# Designing a minibinder against an ABM domain-containing protein

The target is an ABM domain-containing protein: MILINVKYKVRPEFADTFLQEVSWFTEATRAEEGNIFFDWFRDPENANEYLLIEAFQDDADVAHVESEHFKRACDEMPKYLLETPEIINTKIPGKTEWDRMAEFRVEEN

The starting binder is: SNYEPPPPEIIDRLVKLFDKYLKDFPEVTEEQKQEMKRIFREKLENGEVGLFEVPAVMKQIIAKVKGNQ

Here is the predicted structure of the unmutated complex.
């Protein structure tokens, strides 16, 4: 698994429309064969701050970087942002999915 | 930054990707294209480019070589 965490500080004028404005990038990335997930979360304390959590199969990051939607994202994303996003890019070979947190087990209904 | 250089076959693919980006710059000569690709390949081989930085580095190289007078 290639696990990527990206922190976005969106310009206040785009804060409420950002996910809609970039939905083309989200949808195209999720359609990649090698994408495991591509999930946005909004900071509950700072309405203009978003976390992107994304994961790719081992060696599938090259295909993502080669994509037309990644090229377009590099061109268009900066206009929405106050600063260059913070990123942690991690390789976890052989991992393919989320684990469950046993400490907070929830019984199925 | 000091990145692990990609395998040679991945470097070849990334250098070939430059052709897609150069479609937006029809004024670039064939000589300039080969110089841009040479610079980019060298940076990849030297660990100067992270995989996710590839599009940004390619644009910087295009601007530099075009602006070279």
């Amino acid at each position: 698994m290639i696990l990527i965490n990206v922190k976005y500080k969106v310009r206040p004028e785009f804060a409420d429309t950002f996910l809609q404005e970039v939905s083309w990038f989200t949808e195209a990335t999720r359609a990649e064969e090698g994408n495991i997930f591509f999930d946005w979360f909004r900071d509950p304390e700072n309405a203009n701050e978003y976390l992107l959590i994304e994961a790719f199969q081992d060696d599938a990051d090259v295909a993502h970087v080669e994509s037309e939607h990644f090229k377009r994202a590099c061109d268009e994303m900066p206009k929405y942002l106050l600063e260059t996003p913070e990123i942690i890019n991690t390789k976890i070979p052989g991992k393919t999915e989320w684990d469950r947190m046993a400490e907070f087990r929830v019984e199925e209904n | 930054s000091n990145y692990e250089p990609p395998p040679p076959e991945i470097i070849d693919r990334l250098v070939k990707l430059f052709d897609k980006y150069l479609k937006d710059f029809p004024e670039v000569t064939e000589e300039q294209k080969q110089e841009m690709k040479r610079i980019f390949r060298e940076k990849l081989e030297n660990g100067e480019v992270g995989l996710f930085e590839v599009p940004a580095v390619m644009k910087q190289i295009i601007a530099k070589v075009k602006g070279n007078q």

Every structure and outcome here comes from computed predictions, not from measurements.

## The loop and the helices around it

What do R13K in the binder's helix 1 and F52L in its loop do?

Result: Predicted affinity is much lower than the starting baseline's, with no reliable placement. R13 forms a salt bridge with target E66, and F52 nestles among target I4, D61, H64, V65 and F70. Lysine keeps the charge, while leucine may underfill that site, but either edit could be responsible.

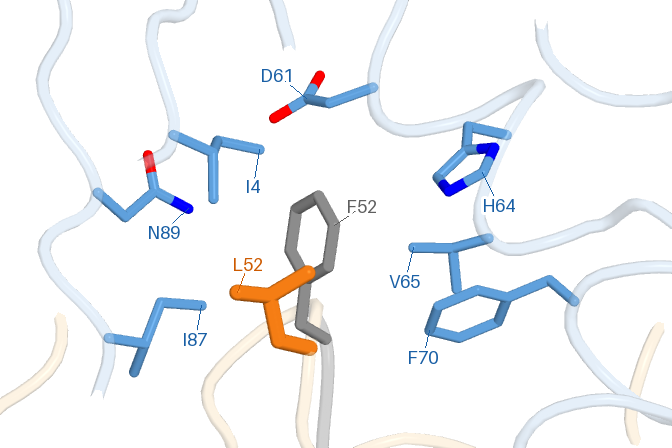
F52L overlaid on the baseline pose near target I4, H64, V65 and F70, with the old side chain gray, the new one orange and target residues blue. Only one of the repeated predictions is pictured each time, with dashes for its possible hydrogen bonds; the discussion ignores those that don't recur across predictions.

How does F52Y fare alongside P55R and K59T in helix 3?

Result: The variant is predicted to bind more weakly, and its pose is uncertain. P55 rests against target F70 and C74, a nonpolar surface that may not suit arginine. Threonine also cannot reproduce K59's salt bridge with target D75.

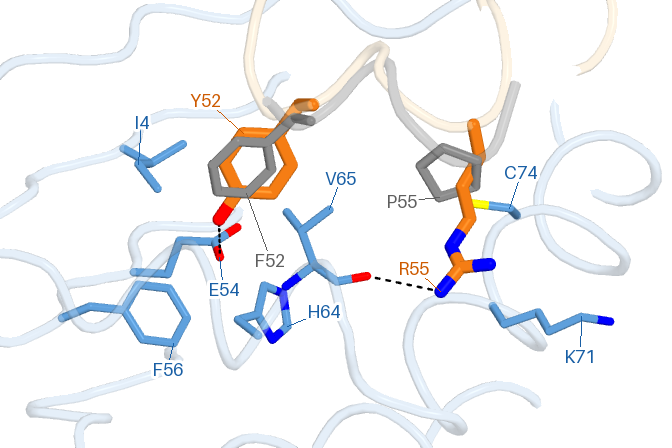
F52Y and P55R with target I4, H64, V65, K71 and C74.

What about Y21W in helix 1 with P55V?

Result: Predicted affinity increases, and this becomes the baseline. W21 lies against target K71 as tyrosine did, while V55 keeps target F70 and C74 and adds K71. That broader contact may help, though the edits are not separated. Binder K20 loses its hydrogen bond to the target E66 backbone and its packing against target E68.

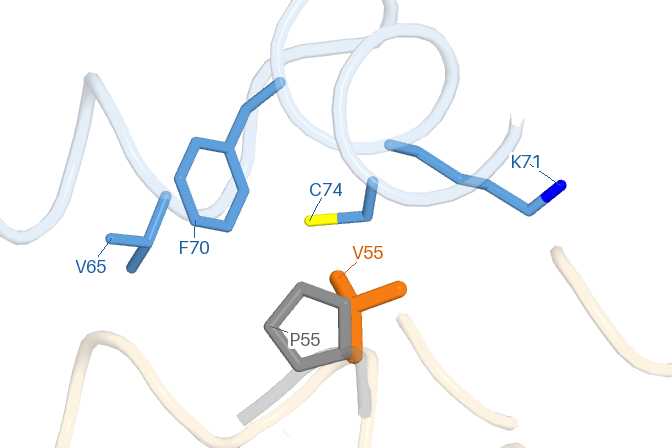
P55V with target V65, F70, K71 and C74.

What happens with the loop edits L51Y and F52V?

Result: Predicted affinity drops sharply, and no dependable pose emerges. L51 covers target D61, V62 and V65. Tyrosine may crowd that spot, while valine is probably too short to reach all of F52's partners.

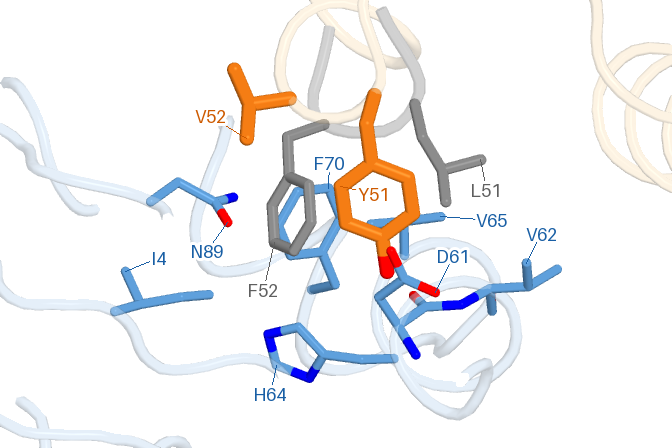
L51Y and F52V overlaid on the baseline pose near target I4, D61, V62, V65 and F70.

And L51Y with F52M and, in helix 3, V54I?

Result: These edits are predicted to destabilize the complex greatly, leaving the pose unresolved. All three original residues touch target V65, so their fit there may be disturbed. Methionine is hydrophobic but lacks phenylalanine's flat, rigid ring.

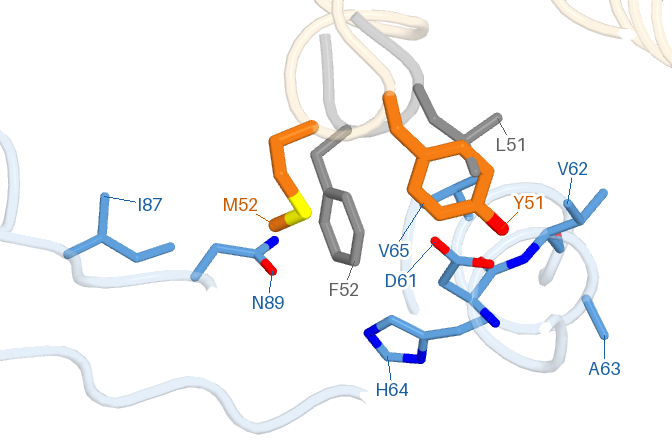
F52M and L51Y overlaid on the baseline pose near target D61, V62, H64 and V65.

## Helix 1 and the charged contacts

What follows from L17N in helix 1 and K59L?

Result: Predicted binding is far weaker, with no trustworthy pose. L17 leans on target E66, probably using its nonpolar stem, which asparagine would cover less well. K59L removes the charge that pairs with target D75.

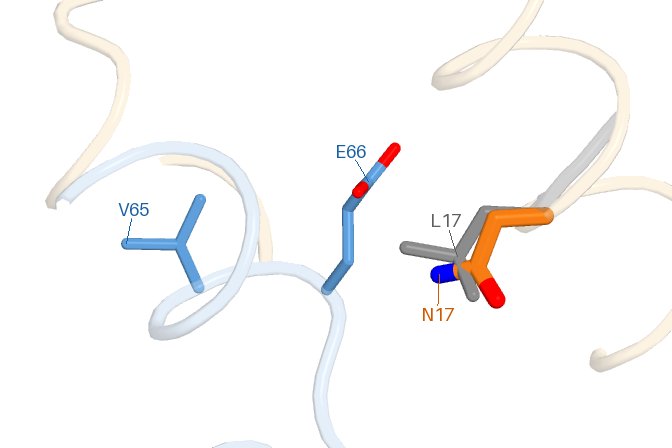
L17N overlaid on the baseline pose beside target V65 and E66.

How do R13E and D24G, both in helix 1, compare?

Result: Predicted affinity is much lower, and the binder's position is uncertain. R13E replaces a salt bridge to target E66 with likely repulsion. D24 only grazes target K71 in this baseline, but glycine could loosen the helix.

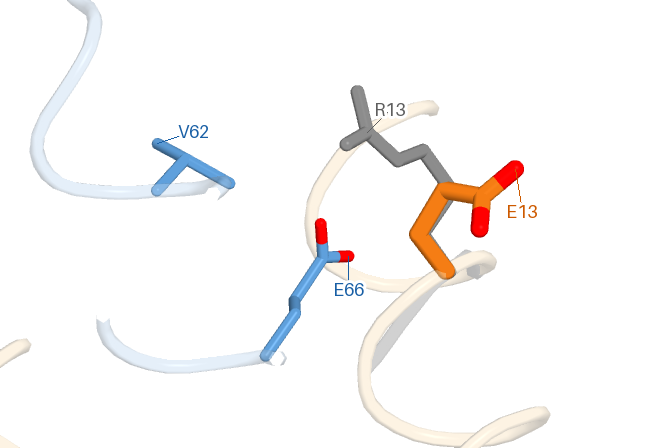
R13E overlaid on the baseline pose beside target V62 and E66.

What do L17E, K20E and W21F do together?

Result: The variant is predicted to bind far more weakly and has no convincing pose. L17 touches target E66 and K20 pairs with target E68, so the new glutamates would face like charges. Phenylalanine also offers target K71 a smaller ring than tryptophan does.

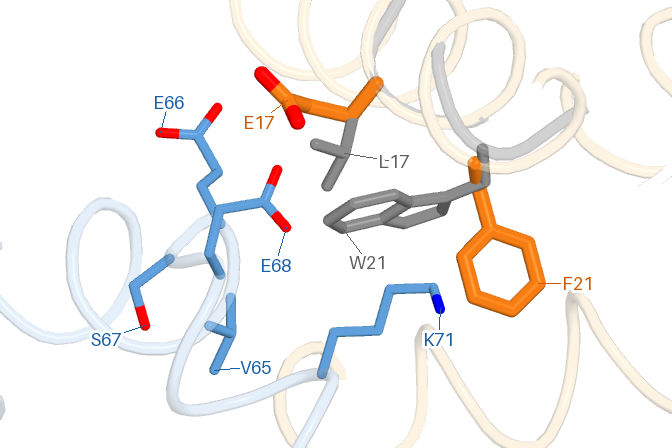
L17E and W21F overlaid on the baseline pose near target E66, E68 and K71.

What about I10K in helix 1, with F52I and K59E?

Result: Predicted affinity decreases steeply, without a reliable pose. A charge replaces I10's hydrophobic contact with target V62, the loop loses its ring, and an acid replaces the partner of target D75. Any of these could hurt.

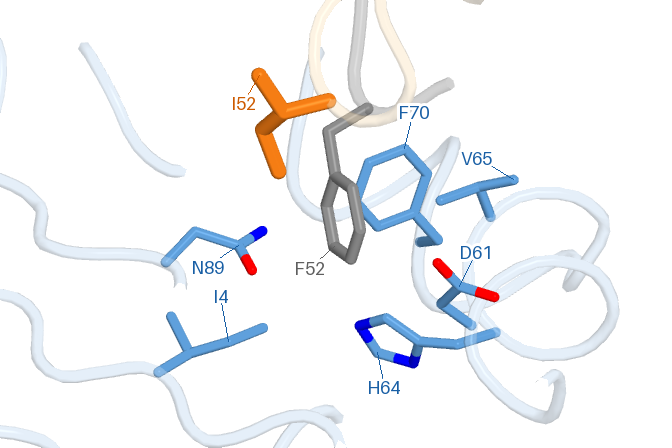
F52I overlaid on the baseline pose near target I4, H64, V65 and F70.

## Helix 3 and the rest of the binding face

How does Q34E in helix 2 fare with V55H?

Result: Predicted affinity is higher, and both edits join the baseline. H55 keeps valine's contacts with target F70, K71 and C74 and adds a hydrogen bond to the target V65 backbone. Binder F52 gains target I87 but loses D61, and binder V54 leaves target V65. Position 34 has no lasting target contact before or after, making histidine the likelier cause.

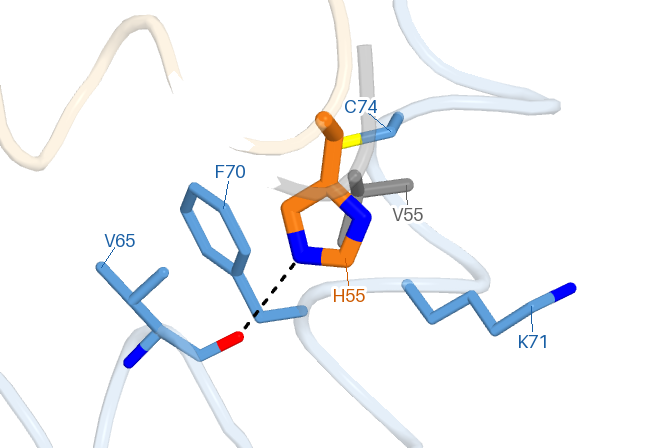
V55H with target V65, F70, K71 and C74.

What happens with R13V and L14I in helix 1, plus L51Y?

Result: Predicted binding weakens greatly, and the pose is in doubt. Valine cannot form R13's salt bridge with target E66, and tyrosine may again be too bulky at position 51. L14 only brushes target V62, so its contacts explain little.

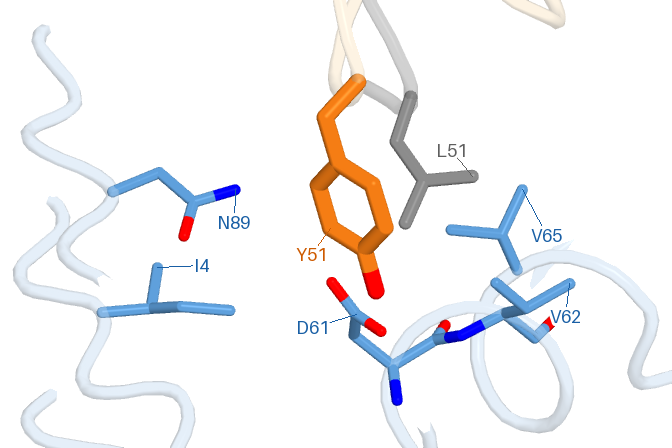
L51Y overlaid on the baseline pose near target D61, V62 and V65.

What about the helix 1 pair L17Y and K20F?

Result: The pair is predicted to destabilize the complex severely, with no clear placement. Phenylalanine gives up K20's salt bridge with target E68, and tyrosine may not fit where L17 meets target E66.

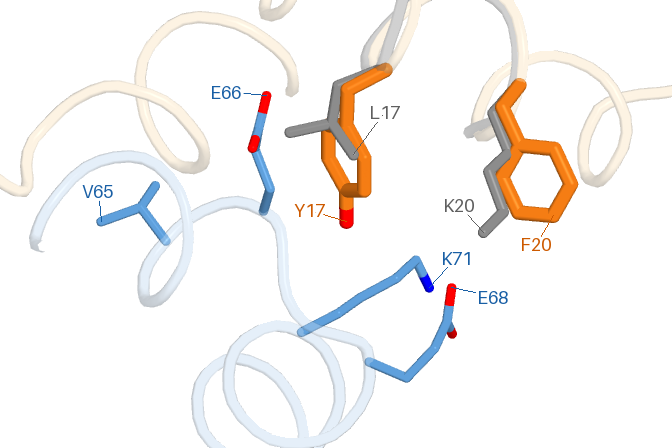
L17Y and K20F overlaid on the baseline pose near target V65, E66, E68 and K71.

How do W21Y and F52Y fare with K64E in helix 3?

Result: Predicted affinity is about the same, so the baseline stays. Y21 still meets target K71. Y52 keeps target I4, V65, F70 and I87 but loses H64 and N89, and binder position 64 makes no persistent contact either way. Tyrosine thus seems tolerable at 52 here, suggesting that its earlier partners, P55R and K59T, contributed to that variant's decline.

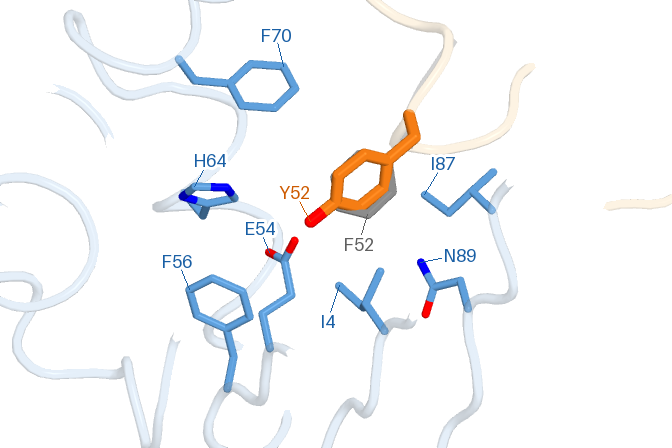
F52Y with target I4, H64, F70, I87 and N89.

What comes of L17Y, D24W and H55F?

Result: Predicted affinity falls a long way, and the pose is unreliable. D24W removes a salt bridge that this baseline makes with target K71, and L17Y again adds bulk beside target E66. Phenylalanine cannot make H55's hydrogen bond, but its own effect is unknown.

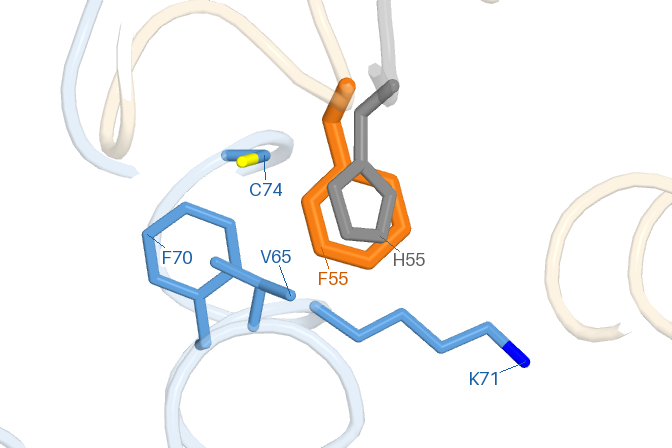
H55F with target V65, F70, K71 and C74.

And W21Y with H55Y and, in helix 2, N46Q?

Result: The variant is predicted to bind more tightly and becomes the baseline. Y21 keeps target K71, and position 46 has no steady contact before or after. Y55 lies against target F70, K71 and C74 without histidine's hydrogen bond, so that bond appears dispensable. The larger ring may fill the site better, though the contacts alone do not explain the gain.

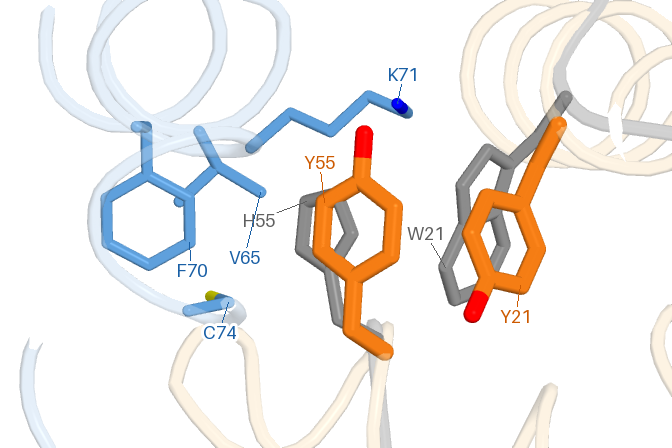
H55Y and W21Y with target V65, F70, K71 and C74.

What do I10Q, R13G and K59F do?

Result: Predicted affinity is far lower, with an uncertain pose. Glutamine puts a polar group where I10 meets target V62, and glycine removes R13's packing and salt bridge with target E66. K59 now only skims target C74 and D75, so the helix 1 edits seem the likelier causes.

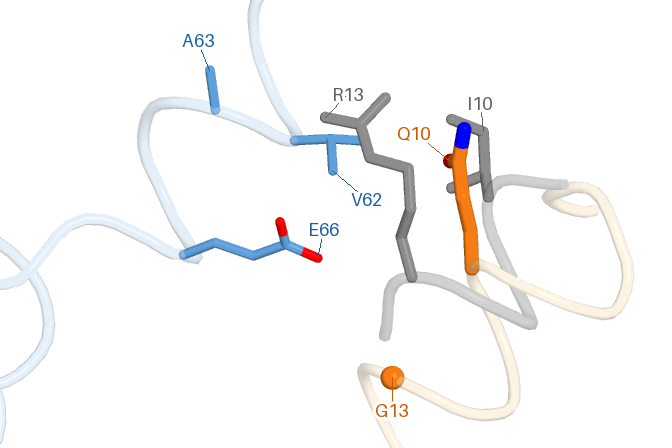
I10Q and R13G with target V62, A63 and E66.

How do L51F, F52Y and Y55L compare?

Result: They are predicted to weaken binding greatly, and no dependable pose emerges. F52Y was tolerated in another variant, which points toward the other edits. A ring at 51 may crowd target D61, V62 and V65, while leucine may cover target F70, K71 and C74 less fully than Y55.

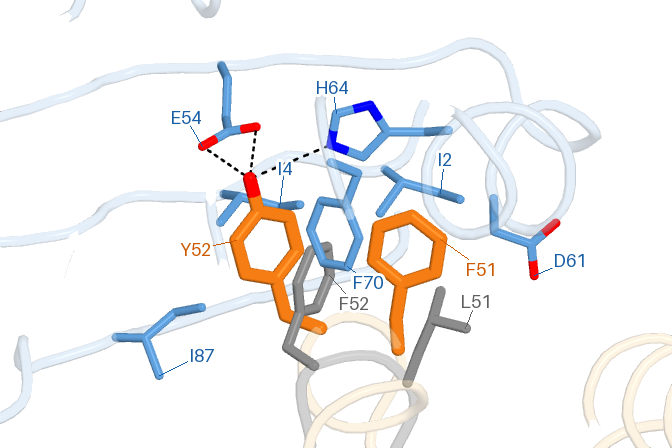
F52Y and L51F with target I4, D61, H64, F70 and I87.

## The whole interface

The best design is the W21Y, N46Q, H55Y variant, which differs from the start by Q34E, N46Q and P55Y. Its predicted affinity is far higher than the starting binder's, and its interface is modelled with confidence.

Its sequence is: SNYEPPPPEIIDRLVKLFDKYLKDFPEVTEEQKEEMKRIFREKLEQGEVGLFEVYAVMKQIIAKVKGNQ

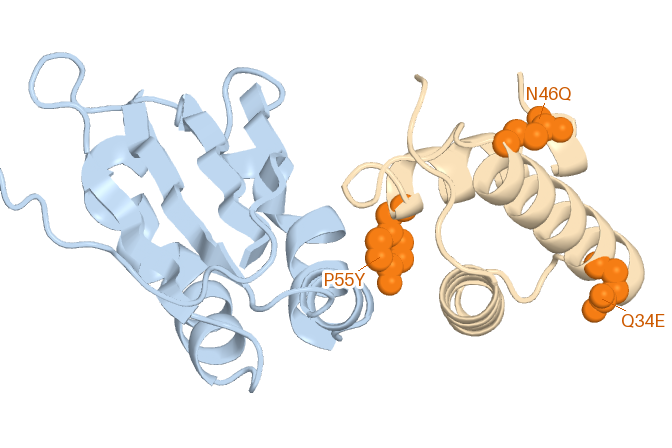
The final complex, with the target pale blue, the binder pale orange and side chains that differ from the start as orange spheres.

The predictions favor an aromatic ring at binder position 52, against target I4, H64, V65, F70, I87 and N89. Phenylalanine serves, and tyrosine can be tolerated. At 55, they favor tyrosine over target F70, K71 and C74. Compact hydrophobic residues complete the surface: I10 on target V62, L17 on target E66, and L51 on target D61, V62 and V65.

They also favor complementary charges along helix 1, with R13 facing target E66, K20 facing target E68, and D24 facing target K71. Tyrosine or tryptophan at 21 can lie along that same target lysine.

The changes to avoid are nonaromatic residues at 52, rings at 17 or 51, polar residues at 10 or 17, and loss of the helix 1 salt bridges. Each appears only in variants with lower predicted affinity, but always alongside other edits, so the individual costs remain inferences.